The starting design is a nanobody modelled against endoribonuclease L-PSP from Burkholderiaceae, with all three of its binding loops (CDRs) on the target.

Target sequence: MIKRINPNARASQAVRYGDNFVTGGVVAEDMSEDIVGQTKQVLKVVDDLLADADLTKNNLTRIQIWLSDIANFEGMNSVYDKWVDGSEKPVRATVESKLAHPGYLIEIQAFAYTG

Starting nanobody: QVQLQESGGGLVMTGGSLRLSCAVSGRSTSYLNRAWFRQAPGKEREFVSGMLHVGGEIYSADSVKDRFTISRDKTKNTVYLQMNSLKPEDTAVYYCAAGYADAYDDEDTFSELQYWGQGTQVTVSS

The predicted pose of the binder on its target:
């Protein structure tokens, strides 16, 4: 069974399929913020999407992080480490990549399991 | 999931002003493109003004862009339409609309919005 969460004409914000859950790529709403501000905004959306699926951070299995500039790795971690503290830890990959708009410093895709 | 409720409509004289409000409730309400549409009797619903969630870029129909302003209050999760210099041809039912935002939306997103309010009547008398 596939449940599409918050779909529009082009994509869903998340999909639940059986015991699996995956978000789309999440970016900040306010791209004028620095890496700390943008990471906070992105992780808030991940929390909201998990909650929409009746999941929590403890269901996370994998976090994929794309940074527009790898120099932002420590700034991103300063937020991420607080966010994941007290929860089960997912696997994580962090890489540098151009994003589809130059104002975005970070994009995250999250994966979870209910099972 | 997303529910929209307009308010602020009413009767106003030509040249007057009104401010419409659109409250959103439900789940997953923090990542939405927001827009206003209107429908006059016997006419098709038409776009008035919209705001992209990401970046906050505003688009407005040429007929209103010098008179109407869309804005939002993130703390109340509310979108407004300030309507100034109202004319009899602005008489219509005004609808708030929303759709789930994608990271890289453009103006075309306003042609396929998913959630609609029930509408609020604006009547501009001569």
């Amino acid at each position: 069974m596939i449940k599409r969460i918050n779909p529009n004409a082009r994509a869903s914000q998340a999909v639940r399929y059986g015991d699996n859950f995956v978000t789309g790529g999440v970016v900040a709403e306010d791209m004028s913020e620095d890496i700390v501000g943008q990471t906070k905004q992105v992780l808030k959306v991940v929390d909201d999407l998990l909650a929409d699926a009746d999941l929590t951070k403890n269901n996370l299995t994998r976090i994929q992080i794309w940074l527009s500039d790898i120099a932002n790795f420590e700034g991103m971690n300063s937020v991420y480490d607080k966010w994941v503290d007290g929860s089960e830890k997912p696997v994580r990959a962090t890489v540098e990549s151009k994003l589809a708009h130059p104002g975005y410093l970070i994009e995250i895709q999250a994966f979870a399991y209910t099972g | 999931q997303v529910q929209l409720q307009e308010s602020g409509g009413g009767l106003v004289m030509t040249g007057g002003s009104l401010r419409l409000s659109c409250a959103v409730s439900g789940r997953s309400t923090s990542y939405l493109n927001r827009a206003w549409f209107r429908q006059a009797p016997g006419k098709e619903r038409e776009f008035v003004s919209g705001m992209l969630h990401v970046g906050g870029e505003i688009y407005s129909a040429d007929s209103v862009k010098d008179r109407f302003t869309i804005s939002r209050d993130k703390t109340k999760n509310t979108v407004y339409l300030q309507m100034n210099s109202l004319k009899p041809e602005d008489t219509a039912v005004y609808y708030c609309a929303a759709g789930y935002a994608d990271a890289y939306d453009d103006e075309d997103t306003f042609s396929e919005l998913q959630y609609w309010g029930q509408g609020t009547q604006v009547t501009v008398s001569s």

Residues are numbered sequentially along each chain, not by an antibody scheme. In CDR1, Ser28 and Tyr31 meet the target helix bearing Val45 and Asp52. CDR2 lies against target Glu29 and Tyr104. CDR3 runs along the target's Asn6 to Gln13 segment and sets the binder's own Tyr104 beside target Ala100, His101 and Glu107. All structures and outcomes here are computed, so each verdict reflects a prediction and not an experiment.

## Variant 1: p.Ala101Gly

This swap removes the methyl group of binder Ala101, whose backbone hydrogen-bonds to target Gln13. It is predicted to be harmless, and the starting design remains the current lead. Glycine keeps the bond, which needs no side chain, although some CDR1 contacts lapse.

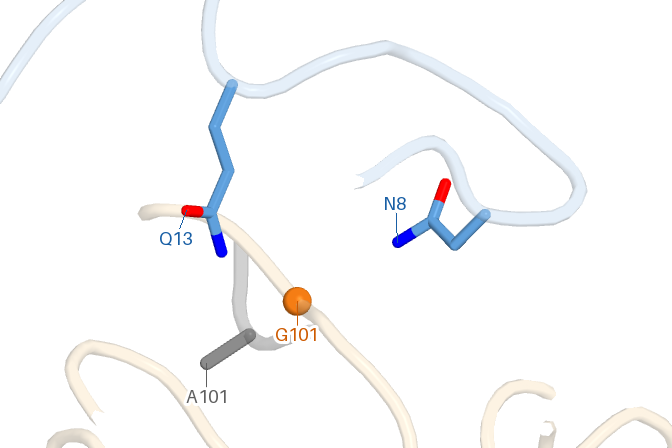
The p.Ala101Gly swap near target Asn8 and Gln13, with the old side chain gray, the new residue orange and target residues blue. Here and below, any dashes link polar atoms that lie close in one sampled model; the description keeps to bonds found in a majority of the models.

## Variant 2: p.Tyr31Ile + p.His53Asp

Binder Tyr31 touches target Val45 and bonds through its backbone to Gln13, while binder His53 rests against target Glu29. Replacing both is predicted to be severely harmful. Neither new residue can be placed reliably. Aspartate may be repelled by Glu29, but the two effects cannot be separated.

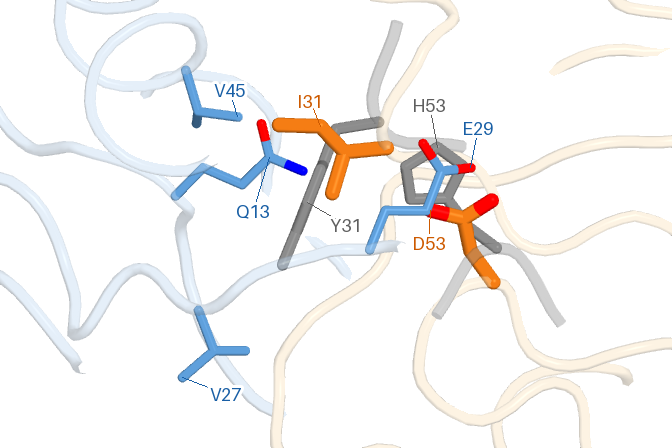
The p.Tyr31Ile + p.His53Asp swaps with target Gln13, Val27, Glu29 and Val45.

## Variant 3: p.Ser28Arg

Binder Ser28 hydrogen-bonds to target Asp52. Arginine here is predicted to be helpful, and this variant becomes the current lead. The longer side chain lies against target Asn6 and Asp52 and bonds to the Asp52 backbone. Its reach and positive charge probably suit this acidic site, despite the nearby target Lys3.

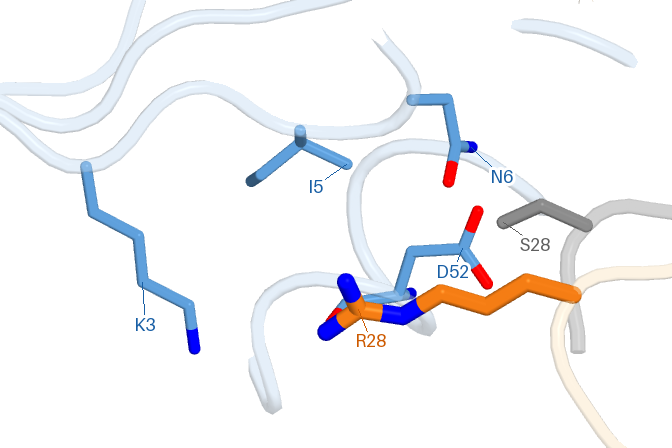
The p.Ser28Arg swap with target Lys3, Ile5, Asn6 and Asp52.

## Variant 4: p.Tyr100Trp + p.Asp102Asn

Binder Tyr100 covers target Asn6 and Pro7, with a backbone bond to Asn8, whereas binder Asp102 only grazes target Asn8, Ala11 and Ser12. The pair of swaps is predicted to be helpful, and both are carried forward.

Trp100 keeps the backbone bond and contacts target Asn6 and Gln13. Asn102 settles against target Ala11 and bonds to its backbone. An amide can donate a hydrogen bond where a carboxylate cannot, which may contribute, though neither swap can be credited alone.

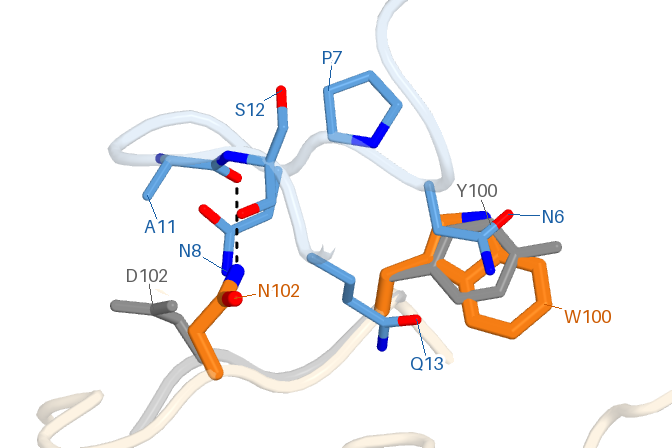
The p.Tyr100Trp + p.Asp102Asn swaps with target Asn6, Pro7, Asn8, Ala11, Ser12 and Gln13.

## Variant 5: p.Gly99Ala

Binder Gly99 has no lasting contact with the target. Adding a methyl group is predicted to be helpful, so Ala99 joins the current lead. It makes no steady contact either, but binder Tyr31 now engages target Asp48, and binder Trp100 reaches target Pro7. Alanine is less flexible than glycine and may act indirectly by steadying CDR3.

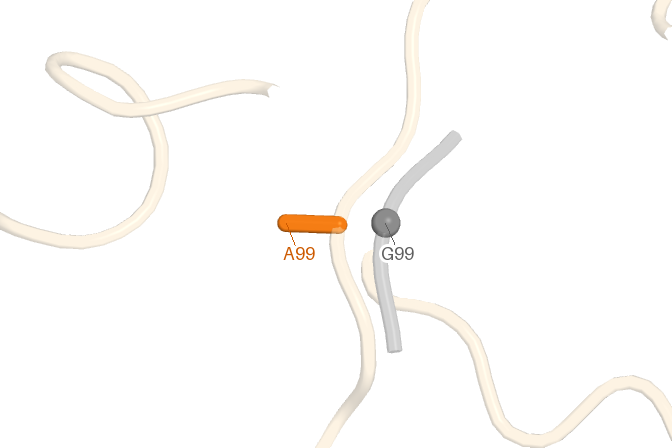
The p.Gly99Ala swap, with no target residue near enough to draw.

## Variant 6: p.Tyr31Phe + p.Asn102Gly

Binder Tyr31 touches target Val45 and bonds to Gln13 and Asp48, while binder Asn102 holds target Ala11. Together, the swaps are predicted to be harmful. Phe31 retains only the Val45 contact, and Gly102 merely brushes target Asn8. Both positions lose hydrogen bonds, so either could be responsible.

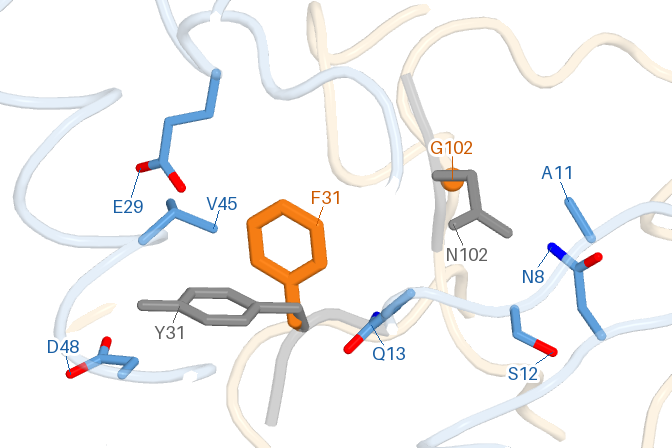
The p.Tyr31Phe + p.Asn102Gly swaps with target residues including Asn8, Ala11, Gln13, Val45 and Asp48.

## Variant 7: p.Tyr104His

Binder Tyr104 nestles among target Val27, Ala100, His101, Tyr104 and Glu107, hydrogen-bonding to the last. Histidine in its place is predicted to be harmful. It still bonds to Glu107 but packs against only Ala100 and Tyr104 of the target. The smaller ring probably underfills the site, and new contacts elsewhere in CDR3 do not compensate.

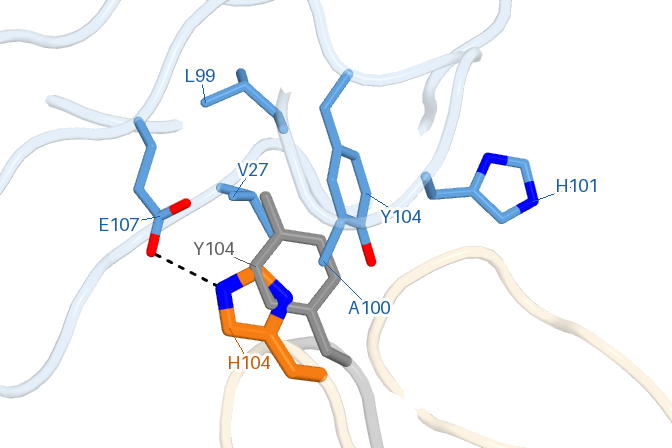
The p.Tyr104His swap with target Val27, Leu99, Ala100, His101, Tyr104 and Glu107.

## Variant 8: p.Arg28Ser + p.Trp100Tyr

These swaps restore two starting residues. In the current lead, Arg28 bonds to the backbone of target Ala51, and Trp100 contacts target Asn6, Pro7, Asn8 and Gln13. The double reversal is predicted to be harmless, and the lead stays as it is.

Tyr100 reproduces the tryptophan's contacts, while Ser28 hardly reaches the target. With Ala99 and Asn102 present, the binder appears not to depend on the Arg28 and Trp100 pair, even though arginine helped earlier.

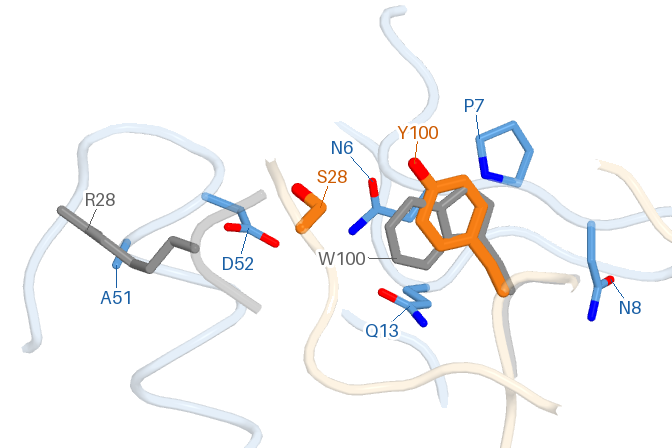
The p.Arg28Ser + p.Trp100Tyr swaps with target Asn6, Pro7, Asn8, Gln13, Ala51 and Asp52.

## Variant 9: p.Asp108Gln

Binder Asp108 forms a salt bridge with target Arg10. Removing its charge is predicted to be harmless, but brings no gain and is not kept. Gln108 only skims Arg10. The bridge appears dispensable, as surface ion pairs often are when water competes for the charges.

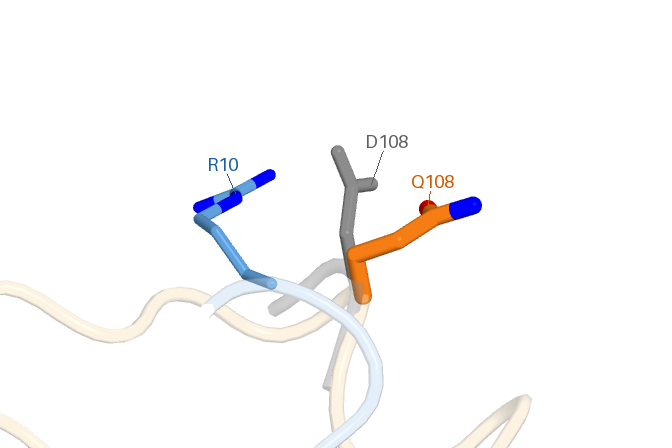
The p.Asp108Gln swap beside target Arg10.

## Variant 10: p.Tyr104Met

A flexible chain replaces the ring of binder Tyr104, which spans the site from target Val27 to Glu107. The prediction is that this is harmful. Methionine touches target Ala100 and Tyr104 but loses the remaining packing and the Glu107 bond. Hydrophobic character alone seems insufficient here.

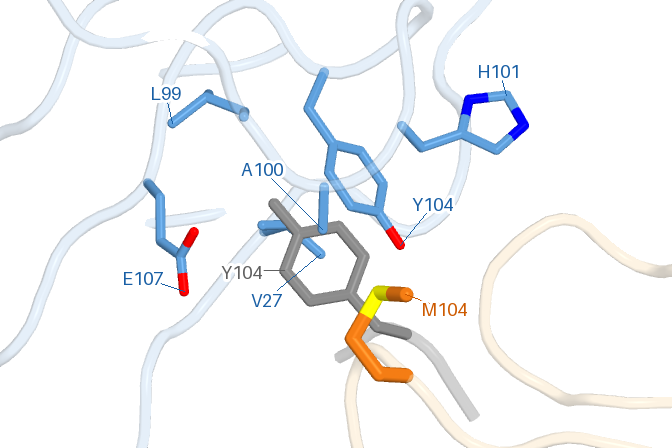
The p.Tyr104Met swap with target Val27, Leu99, Ala100, His101, Tyr104 and Glu107.

## Variant 11: p.Tyr31Arg

Binder Tyr31 leans on target Val45 and Asp48, bonding to Asp48 and, through its backbone, to Gln13. Arginine is predicted to be helpful and enters the current lead.

Arg31 forms salt bridges with target Asp48 and Asp52 and lies against Leu49 and Gln13. It also keeps the backbone bond to Gln13 and adds one from its side chain. The two aspartates sit about a helical turn apart, presenting an acidic face that a long, positive side chain probably complements better than tyrosine does.

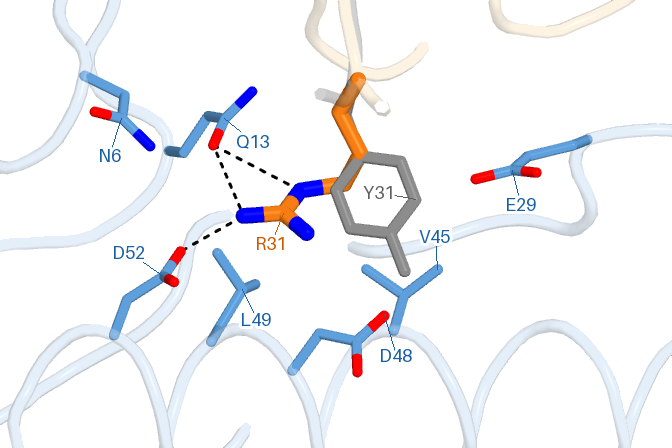
The p.Tyr31Arg swap with target residues including Gln13, Val45, Asp48, Leu49 and Asp52.

## Variant 12: p.Tyr104Asp

Binder Tyr104, still packed in its site and bonded to target Glu107, gives way to a short acid. This swap is predicted to be harmful. Asp104 loses all the ring's contacts and has only a glancing one with target Arg10. It is probably too small, and Glu107 may also repel it.

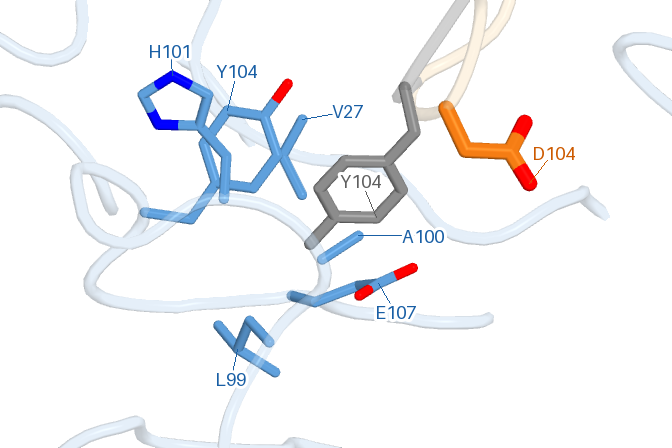
The p.Tyr104Asp swap with target Val27, Leu99, Ala100, His101, Tyr104 and Glu107.

## Variant 13: p.Gly55His + p.Asp105Gln

The backbone of binder Gly55 bonds to target Glu29 and Tyr104, while binder Asp105 scarcely meets target Asn8. In combination, the swaps are predicted to be harmful.

His55 keeps the Glu29 bond and reaches target Met31, but loses the bond to target Tyr104. Gln105 remains peripheral. Elsewhere, CDR3 loses its salt bridges to target Arg10 and its bond to Ala11, so the cost could arise in either loop.

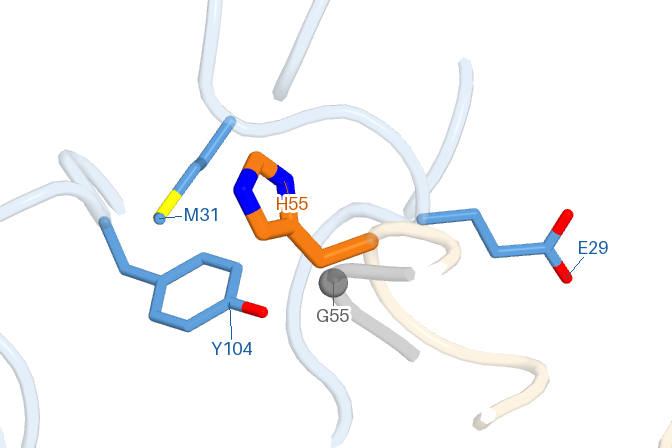
The p.Gly55His swap with target Glu29, Met31 and Tyr104.

## Variant 14: p.Gly55Tyr

Here binder Gly55, with its backbone bonds to target Glu29 and Tyr104, changes alone. Tyrosine is predicted to be harmful. The ring finds target His101, but both bonds disappear, suggesting that its bulk displaces the CDR2 backbone.

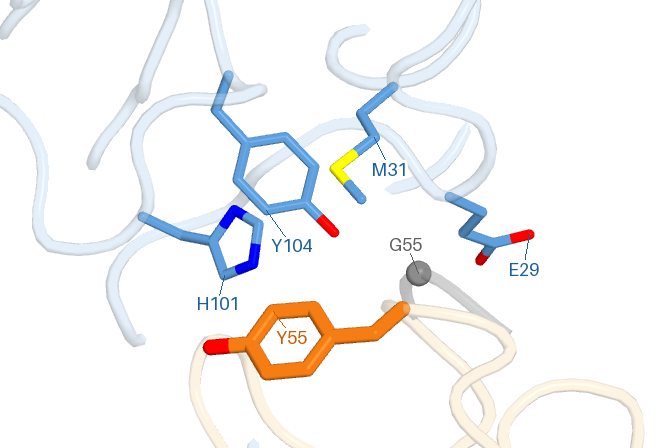
The p.Gly55Tyr swap with target Glu29, Met31, His101 and Tyr104.

## Variant 15: p.Gly55Thr

A smaller, branched residue now replaces binder Gly55 beside target Glu29 and Tyr104. This too is predicted to be harmful. Thr55 makes neither backbone bond and just grazes target Tyr104. The loop may need the close approach or unusual backbone angles that glycine allows.

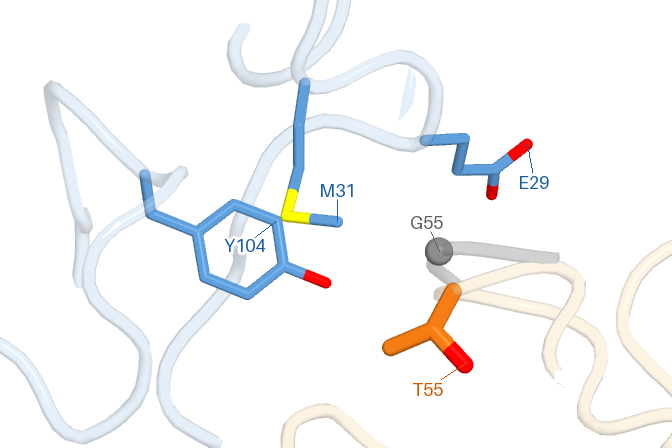
The p.Gly55Thr swap with target Glu29, Met31 and Tyr104.

## Variant 16: p.Trp100Asn

Binder Trp100 rests on target Asn6 and Pro7 and bonds through its backbone to Asn8. Exchanging it for asparagine is predicted to be harmful. Asn100 keeps the Asn6 and Asn8 contacts but trades packing against Pro7 for a bond to that residue's backbone. Binder Arg28 also loses a salt bridge to target Asp52. Since tyrosine was tolerated here, a broad aromatic face is probably what matters.

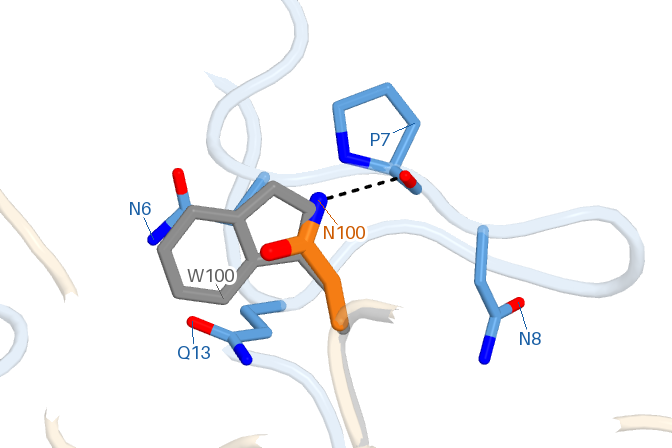
The p.Trp100Asn swap with target Asn6, Pro7, Asn8 and Gln13.

## Variant 17: p.Arg28Pro + p.Tyr104Phe

Binder Arg28 touches target Ala51 and pairs with Asp52, while binder Tyr104 fills its site and bonds to target Glu107. The two swaps together are predicted to be harmful.

Pro28 makes no stable contact, and binder Arg31 loses its side-chain hold on target Gln13. Phe104 preserves the packing but lacks the hydroxyl for Glu107. The cause could be a disturbed CDR1, the missing bond or both.

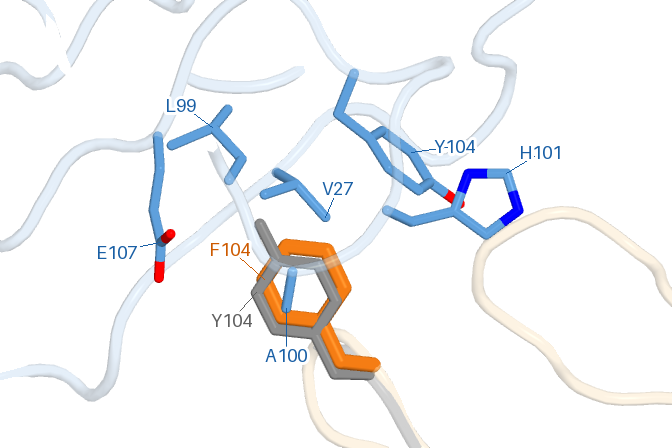
The p.Tyr104Phe swap with target Val27, Leu99, Ala100, His101, Tyr104 and Glu107.

## What the predictions favor

The best design is variant 11, which carries p.Ser28Arg + p.Tyr31Arg + p.Gly99Ala + p.Tyr100Trp + p.Asp102Asn. Its interface is modelled with confidence and predicted to be far better than the starting one.

Final nanobody: QVQLQESGGGLVMTGGSLRLSCAVSGRRTSRLNRAWFRQAPGKEREFVSGMLHVGGEIYSADSVKDRFTISRDKTKNTVYLQMNSLKPEDTAVYYCAAAWANAYDDEDTFSELQYWGQGTQVTVSS

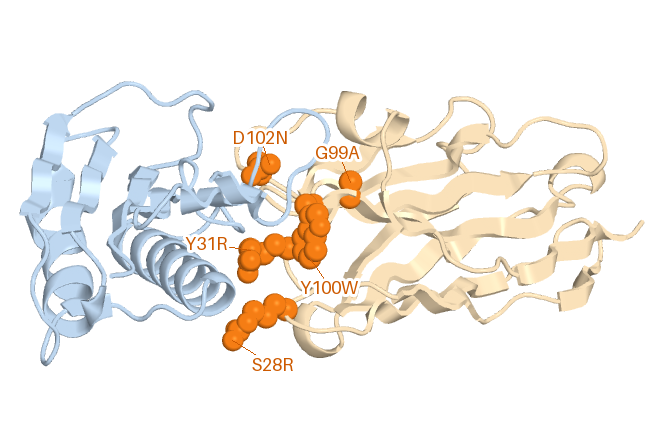
The final complex, with the target pale blue, the binder pale orange and side chains that differ from the start as orange spheres.

Against the target's acidic helix, the predictions favor long, positive side chains, especially arginine at binder position 31, which reaches both Asp48 and Asp52. The benefit of arginine at binder position 28 appears to depend on context.

In CDR3, they favor an aromatic ring at position 100, over target Asn6 and Pro7, and tyrosine at position 104, which combines broad packing with a bond to target Glu107. Binder Ala99 helps without steady target contact. Binder Asn102 offers a bond to target Ala11, although it was never changed alone. In CDR2, glycine is preferred at position 55, where the backbone makes the contacts.

Binder positions 101 and 108 tolerate the swaps tried. The changes to avoid are a larger residue at binder position 55, a small polar one at 100, and a smaller, nonaromatic or acidic one at 104. Isoleucine at 31 combined with aspartate at 53 is the most strongly disfavored change of all.